# Substitutions in a nanobody against a dinitrogenase iron-molybdenum cofactor biosynthesis protein

The target sequence, from Bacillota, is: MKIAVTAQGPTLDSAIDPRFGRCRYLILADTLANDWTAIPNPVLGEPGGAGIAMAQRLAQEKVEALITGNVGPNAARALSAGGIPVYIAGGGTVRQALGDFREGRLAAASGPTVSAHSGT

The starting nanobody sequence is: QVQLVESGGGLVQAGGTLKLSCAASGSTSRINNMAWYRQAPGKQRELVASIFTPGITFYADSVKGRFTISKDNAENTLYLRMNSLKPEDTAVYYCKASENRGRSVDAYWGQGTQVTVSS

The two are predicted to dock like this:
């Protein structure tokens, strides 16, 4: 199972990046293989479309769930269309957020968590 | 409010099979995760298995391949099928539900059901 996490740095001990479309890194965790990879944000520089572009990239990567801090309206719509549920992390490290997700402690977003143009 | 009632515990010999049930009632529409935890005497409560809508599952390493979590959405009932039971699986098993509260969750717990595996 592949889970995406938005991060400030390239390791599991990096802080969560609360921005979806404008995060520094994307951590892709495979819960079956107990491994992970990090990639720099592949869609940096998209002023009004970064959230949509990131949602499209997650669909291409076959991501099954996203952990982030906030999503804007367009990103939320794109993630929903791609069948990617969103879970909200309030802070802490990627490792902590993955543990909280496994334990059911992260709220599922029912829609956007910020207004348009917030960089998410 | 969500109420959870576990059943199906009991005494079983090693290698045996048991199926736990957890009936959920009340305001269940915002539950996004249900899970089984267990607590052996003198130990901390630990996650055994969890299930998310739309069917994403996790298992503790100690139970992978032996236990299966499932949910009947029509009956609002969570199940844990436990095969190849070992004495170290002896514990009180608790059902947990996580209710989505915007940016946070509320947890609800059942009363627990005892599972005892004899050698």
């Amino acid at each position: 199972m592949k889970i995406a996490v938005t991060a400030q740095g390239p390791t599991l001990d990096s802080a969560i990046d609360p921005r979806f479309g404008r995060c520094r890194y994307l951590i892709l965790a495979d819960t079956l293989a107990n491994d992970w990879t990090a990639i720099p944000n592949p869609v940096l520089g998209e002023p009004g479309g970064a959230g949509i572009a990131m949602a499209q990239r997650l669909a291409q990567e076959k991501v099954e769930a996203l952990i982030t801090g906030n999503v804007g309206p367009n990103a939320a719509r794109a993630l929903s269309a791609g069948g990617i549920p969103v879970y909200i992390a309030g802070g802490g490290t990627v490792r902590q957020a993955l543990g909280d997700f496994r334990e059911g402690r992260l709220a599922a977003a029912s829609g956007p968590t910020v207004s348009a143009h917030s960089g998410t | 409010q969500v109420q959870l009632v576990e059943s199906g515990g009991g005494l079983v010999q090693a290698g045996g099979t048991l199926k736990l049930s957890c009936a959920a009632s009340g305001s269940t529409s915002r539950i996004n995760n249900m899970a089984w935890y267990r607590q052996a005497p003198g130990k901390q409560r630990e996650l055994v298995a969890s299930i998310f809508t739309p069917g994403i599952t996790f298992y503790a390493d100690s139970v992978k391949g032996r236990f299966t979590i499932s949910k009947d959405n029509a009956e609002n009932t969570l199940y844990l099928r436990m095969n190849s039971l070992k004495p170290e699986d002896t514990a009180v098993y608790y059902c947990k539900a996580s209710e989505n509260r915007g940016r946070s969750v509320d947890a609800y717990w059942g009363q627990g059901t005892q599972v005892t595996v004899s050698s």

The site centers on the target's helical F101, R102 and E103 and the loop that follows, G104 to A108. Nearby lie strand residues I3 and Y87 and loop residues M1, T31 and P85. The nanobody meets this surface with all three CDR loops and part of its framework.

Every structure and binding outcome here is a computed prediction, not a measurement. Residues are numbered sequentially along each chain, not by an antibody scheme. Each variant is built from and compared with the working design, the best so far.

## T57Y

Problem: Binder T57, in CDR2, has no steady contact with the target. What does T57Y do?

Solution: The variant is expected to be a stronger binder and becomes the working design. Y57 only grazes target M1. The longer side chain may help cover the edge of the site, but so faint a contact explains little.

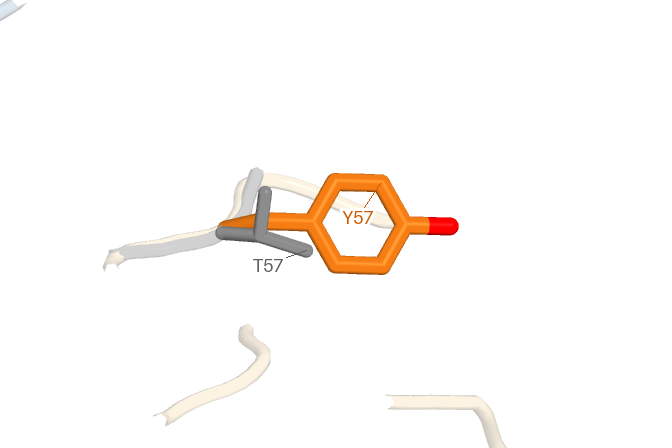
T57Y is shown with no target residue close enough to draw; close-ups color the old side chain gray, the new one orange and target residues blue. In every panel, a dashed line is a polar contact in that particular model; the description keeps to bonds found in a majority of the models.

## P54L

Problem: Binder P54, in CDR2, brushes target P85. How does P54L fare?

Solution: It comes out far behind in the prediction, with no reliable placement on the target, so proline stays. Leucine may fit this turn poorly, though there are no dependable contacts to confirm that.

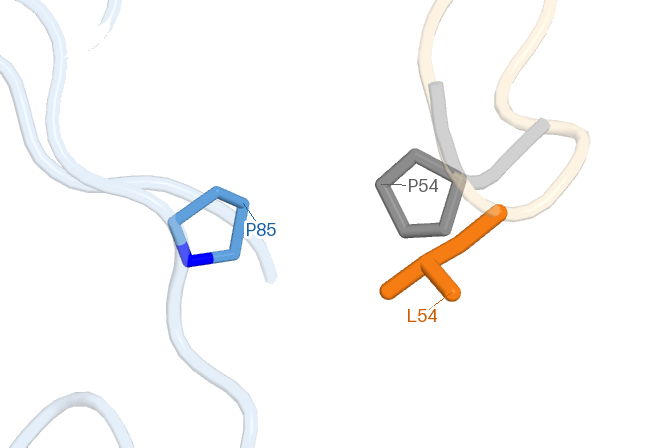
P54L is overlaid on the earlier pose, with target P85.

## G102R

Problem: Binder G102, in CDR3, lies lightly against target A107 and A108. What follows from G102R?

Solution: The predicted effect is strongly negative, and the binding geometry becomes uncertain. Glycine allows backbone angles that other residues resist and takes up little room, so arginine may distort or crowd the loop. G102 is kept.

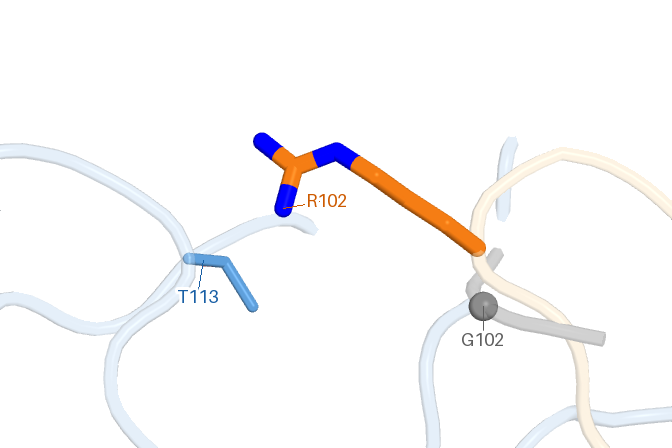
G102R is overlaid on the earlier pose, with target T113.

## Y57I

Problem: Binder Y57 grazes target M1. What happens with Y57I?

Solution: The variant is expected to be a weaker binder, and tyrosine remains. I57 grazes M1 too, so the contacts do not separate them. Since tyrosine outperforms both threonine and isoleucine, this position may prefer a long aromatic side chain to a short, branched one.

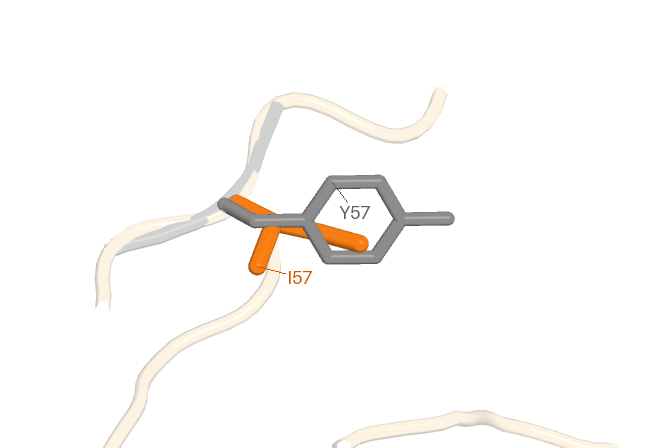
Y57I is shown with no target residue close enough to draw.

## E99L

Problem: Binder E99, in CDR3, makes no lasting target contact. What is the effect of E99L?

Solution: It is predicted to boost binding and joins the working design. L99 makes no lasting contact either. Elsewhere, binder N32 and Y37 pick up hydrogen bonds to the backbones of target L106 and E103, respectively. Binder L47 settles against target R102, while binder N33 eases off target G104. The benefit is probably indirect, perhaps through the way CDR3 sits.

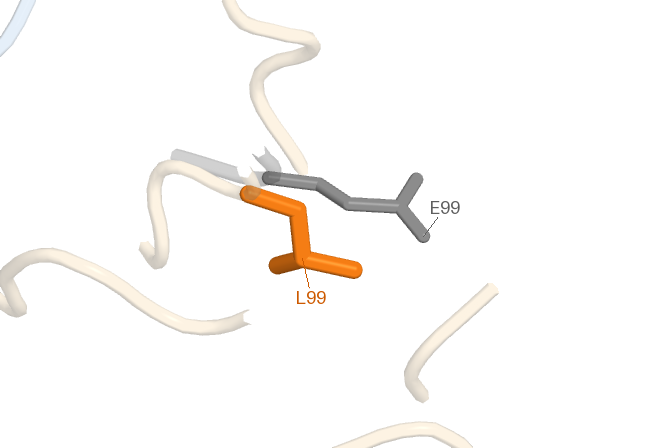
E99L is shown with no target residue close enough to draw.

## N32P+F58G+G102N

Problem: Binder N32, in CDR1, hydrogen-bonds to the backbone of target L106. Binder F58, in CDR2, rests against target T31, F101 and R102, and binder G102 skims target A107. How does N32P+F58G+G102N fare?

Solution: Predicted binding falls sharply, no trustworthy arrangement emerges, and the set is dropped. It removes a hydrogen-bonding side chain, an aromatic ring and a flexible glycine at once, so the loss cannot be assigned to any one substitution.

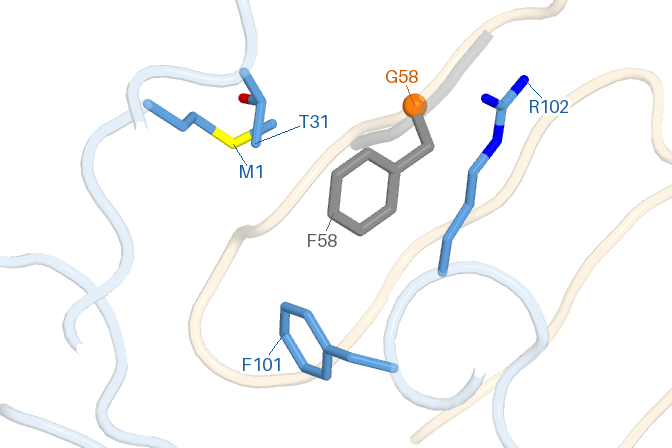
F58G is overlaid on the earlier pose, with target M1, T31, F101 and R102.

## N100Q

Problem: Binder N100, in CDR3, lies against target A107 and A108 and hydrogen-bonds to the A108 backbone. What does N100Q change?

Solution: The prediction is essentially level, so asparagine stays. Q100 makes the same contacts, and binder Y37 now leans on target E103. Glutamine offers the same amide on a longer arm, and the loop appears to accommodate either.

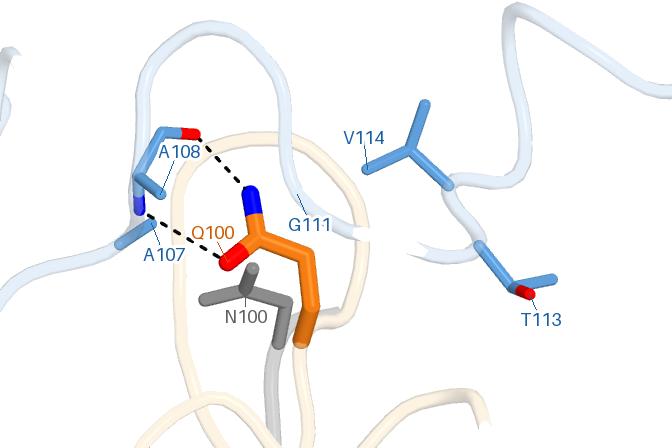
N100Q is shown with target A107, A108, G111, T113 and V114.

## T53V

Problem: Binder T53, in CDR2, makes glancing contact with target P85 and Y87. What comes of T53V?

Solution: The variant is expected to be a much weaker binder and cannot be placed with confidence, so T53 is retained. Valine has nearly the same shape but lacks the hydroxyl, which suggests that this group helps hold the CDR2 turn.

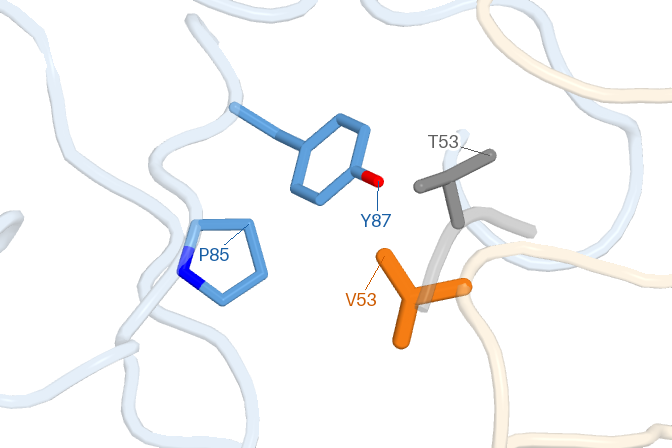
T53V is overlaid on the earlier pose, with target P85 and Y87.

## N32H+F58W+R103P

Problem: Binder N32 bonds to the backbone of target L106, and binder F58 covers target T31, F101 and R102. Binder R103, in CDR3, hydrogen-bonds to target N70 and the backbone of target G69. What does N32H+F58W+R103P do?

Solution: It is predicted to diminish binding greatly, leaves the complex poorly defined, and is set aside. Tryptophan may crowd its patch, and proline cannot make arginine's hydrogen bonds, but the three effects cannot be separated.

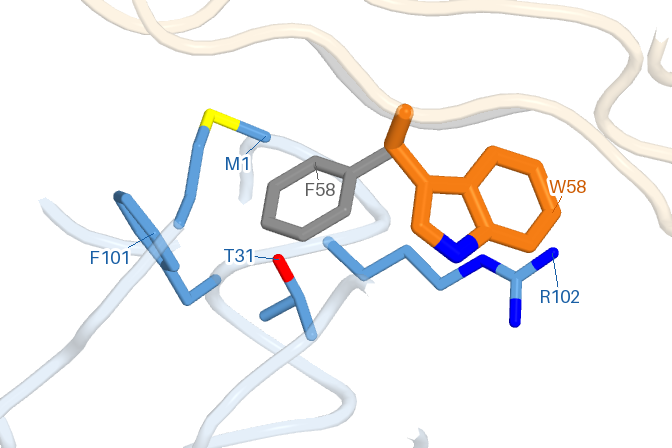
F58W is overlaid on the earlier pose, with target M1, T31, F101 and R102.

## Y59T+S98T+N100Y

Problem: Binder Y59, in CDR2, brushes target R102. In CDR3, S98 hydrogen-bonds to the backbone of target G104, and N100 holds target A107 and A108. How does Y59T+S98T+N100Y compare?

Solution: The combination comes out far behind in the prediction, without a dependable binding mode, and is discarded. Extra bulk at two positions facing the target loop could be responsible, as could the loss of the Y59 ring.

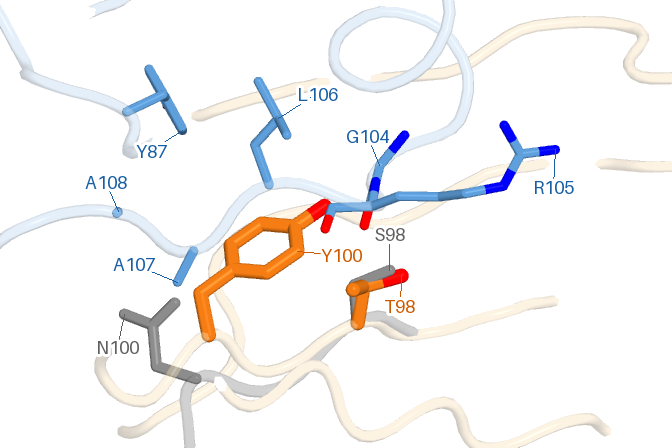
N100Y and S98T are overlaid on the earlier pose, with target Y87, G104, R105, L106, A107 and A108.

## N33H+P54I+N100Q

Problem: Binder N33, in CDR1, skims target G104, and binder P54 now has no steady contact. Binder N100 still holds target A107 and A108. What results from N33H+P54I+N100Q?

Solution: The predicted effect is strongly positive, and all three enter the working design. H33 hydrogen-bonds to the backbones of target R102 and G104 and lies against E103 and G104. I54 rests on target P85, while Q100 keeps asparagine's contacts.

Binder Y37, I56 and Y57 gain close contact with target E103, E64 and M1, respectively. Binder N32 and Y37 lose their bonds to the target backbone, and binder L47 leaves target E103. N100Q alone made little difference, which points toward H33, I54 or the combination.

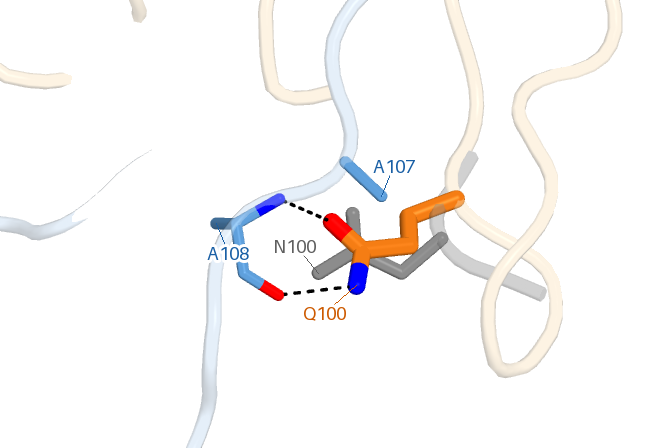
N100Q is shown with target A107 and A108.

## F58E

Problem: Binder F58 sits against target T31, F101 and R102. What happens with F58E?

Solution: Binding is predicted to be far weaker, with no credible docking, so F58 stays. Glutamate could in principle pair with R102, but it puts a charge where a ring covered largely nonpolar surface. That coverage appears to matter more.

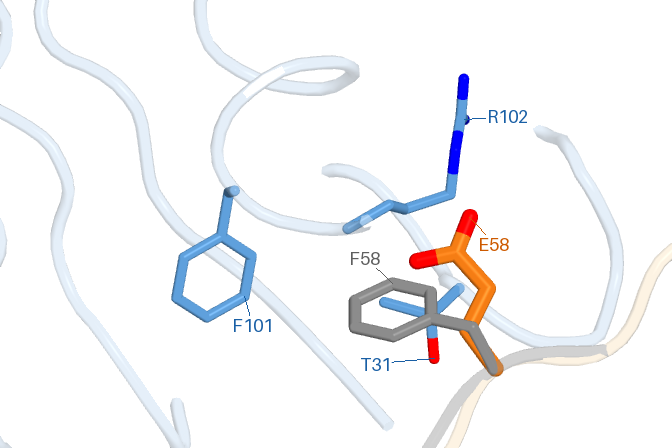
F58E is overlaid on the earlier pose, with target T31, F101 and R102.

## Q100Y

Problem: Binder Q100 contacts target A107 and A108 and bonds to the A108 backbone. How does Q100Y fare?

Solution: It comes out behind in the prediction, and glutamine is kept. Y100 still touches both alanines and reaches target Y87, but its hydrogen bond goes to the backbone of target L106. The added surface apparently does not make up for losing the amide's fit at A108.

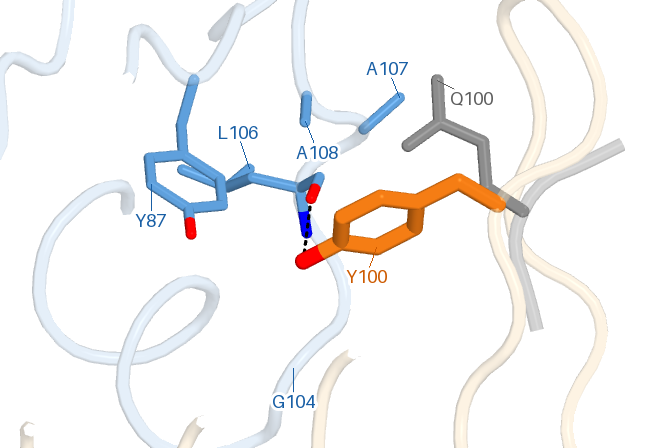
Q100Y is shown with target Y87, G104, L106, A107 and A108.

## H33N

Problem: Binder H33 bonds to the backbones of target R102 and G104 and presses against E103 and G104. What does H33N do?

Solution: This reversion is predicted to diminish binding, so histidine remains. N33 touches only G104 and makes neither hydrogen bond, although binder I54 gains contact with target Y87. The comparison isolates a contribution from H33, whose ring probably reaches backbone groups at the helix end that asparagine misses.

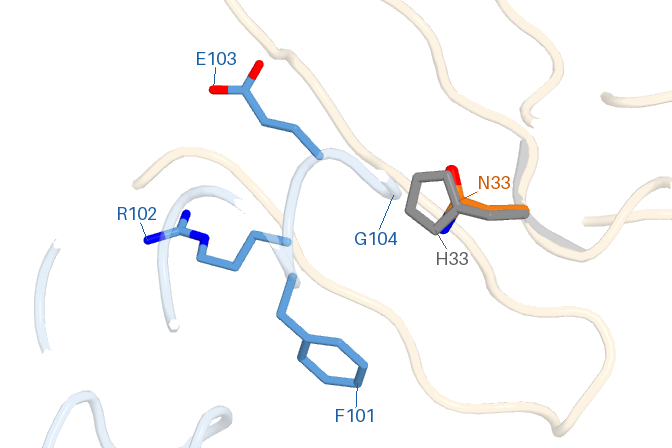
H33N is shown with target F101, R102, E103 and G104.

## F52L

Problem: Binder F52, in CDR2, nestles against target Y87 and F101. What follows from F52L?

Solution: Predicted binding hardly moves, and F52 stays. L52 meets both rings, and binder I54 also reaches target Y87. This patch seems to need hydrophobic coverage without requiring an aromatic partner.

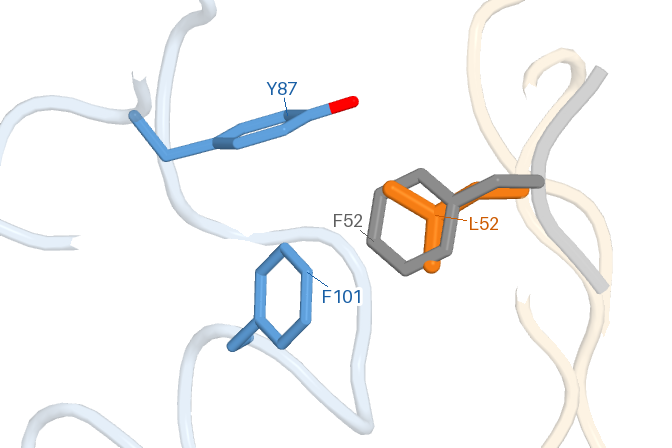
F52L is shown with target Y87 and F101.

## F52I

Problem: Binder F52 bridges target Y87 and F101. How does F52I compare?

Solution: The predicted effect is negative, and the substitution is not adopted. I52 keeps F101 but loses Y87, and binder Y57 loses contact with target L32. Isoleucine branches closer to the backbone than leucine or phenylalanine, which probably keeps it from spanning both rings.

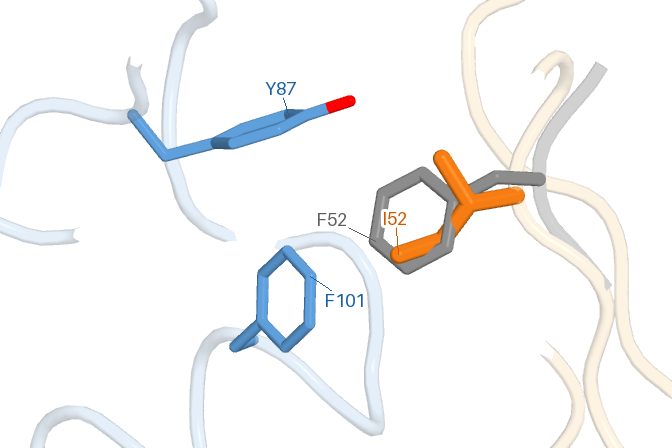
F52I is shown with target Y87 and F101.

## I54V

Problem: Binder I54 rests on target P85. What is the effect of I54V?

Solution: The two come out about even in the prediction, so I54 is retained. V54 gives up P85 and only brushes target Y87, suggesting that the P85 contact adds little. Both residues branch next to the backbone, unlike leucine, but leucine was tried in an earlier design, so a shape preference is tentative.

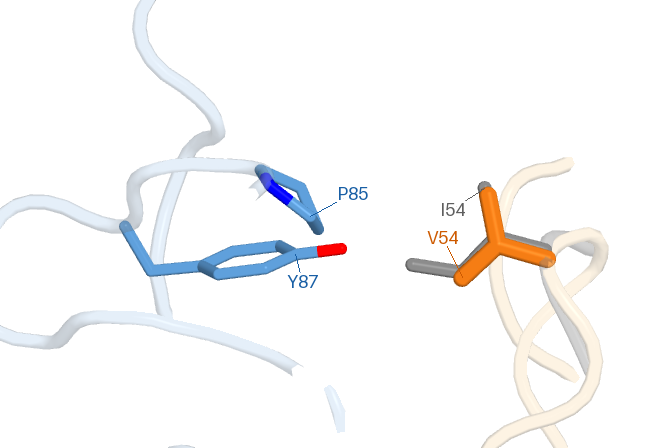
I54V is shown with target P85 and Y87.

## S98A

Problem: Binder S98 hydrogen-bonds to the backbone of target G104. What does S98A change?

Solution: The predicted effect is neutral, and serine stays. A98 loses the bond and merely grazes G104. The bond may be worth little more than the one serine would otherwise make with water.

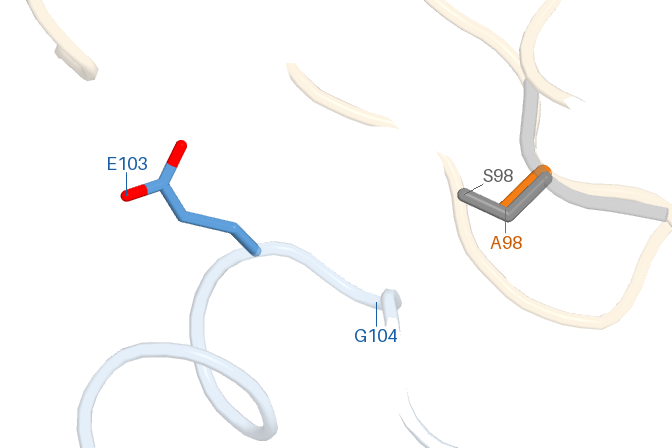
S98A is shown with target E103 and G104.

## The resulting design

The best design carries N33H+P54I+T57Y+E99L+N100Q. It is expected to be a much stronger binder than the starting nanobody, and its interface is modeled with confidence.

Its sequence is: QVQLVESGGGLVQAGGTLKLSCAASGSTSRINHMAWYRQAPGKQRELVASIFTIGIYFYADSVKGRFTISKDNAENTLYLRMNSLKPEDTAVYYCKASLQRGRSVDAYWGQGTQVTVSS

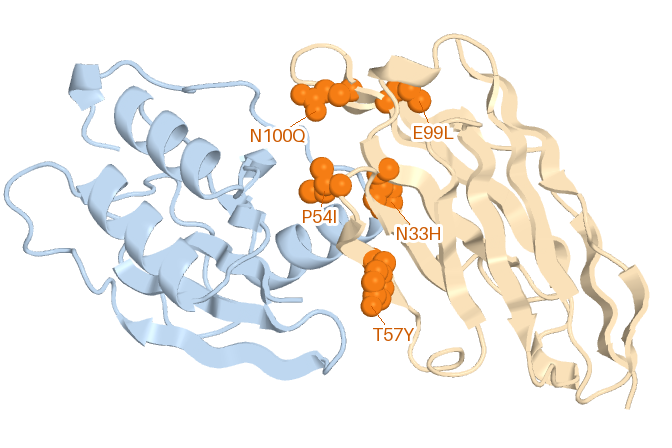
The whole final complex is shown with the target pale blue, the binder pale orange and the side chains that differ from the start as orange spheres.

## What this target wants from a binder

The predictions favor polar side chains that meet the target's exposed backbone from R102 to A108. Histidine at binder position 33 is the clearest case, supported by binder S50 at R102 and binder Y37 and K96 at E103. Position 100 suits either amide, with glutamine preferred to tyrosine, while 98 accepts serine or alanine.

Beside this polar stretch, the predictions favor hydrophobic coverage from CDR2: phenylalanine at 58 over target T31, F101 and R102, and phenylalanine or leucine at 52 across target Y87 and F101. At the rim, tyrosine suits 57, and isoleucine or valine suits 54. Leucine is preferred to glutamate at 99, despite lacking steady target contact.

The predictions argue against glutamate at binder position 58, isoleucine at 52 or 57, and leucine at 54. They also favor leaving binder T53 and G102 in place: both touch the target only lightly in the models, yet valine at 53 and arginine at 102 each bring a large predicted loss.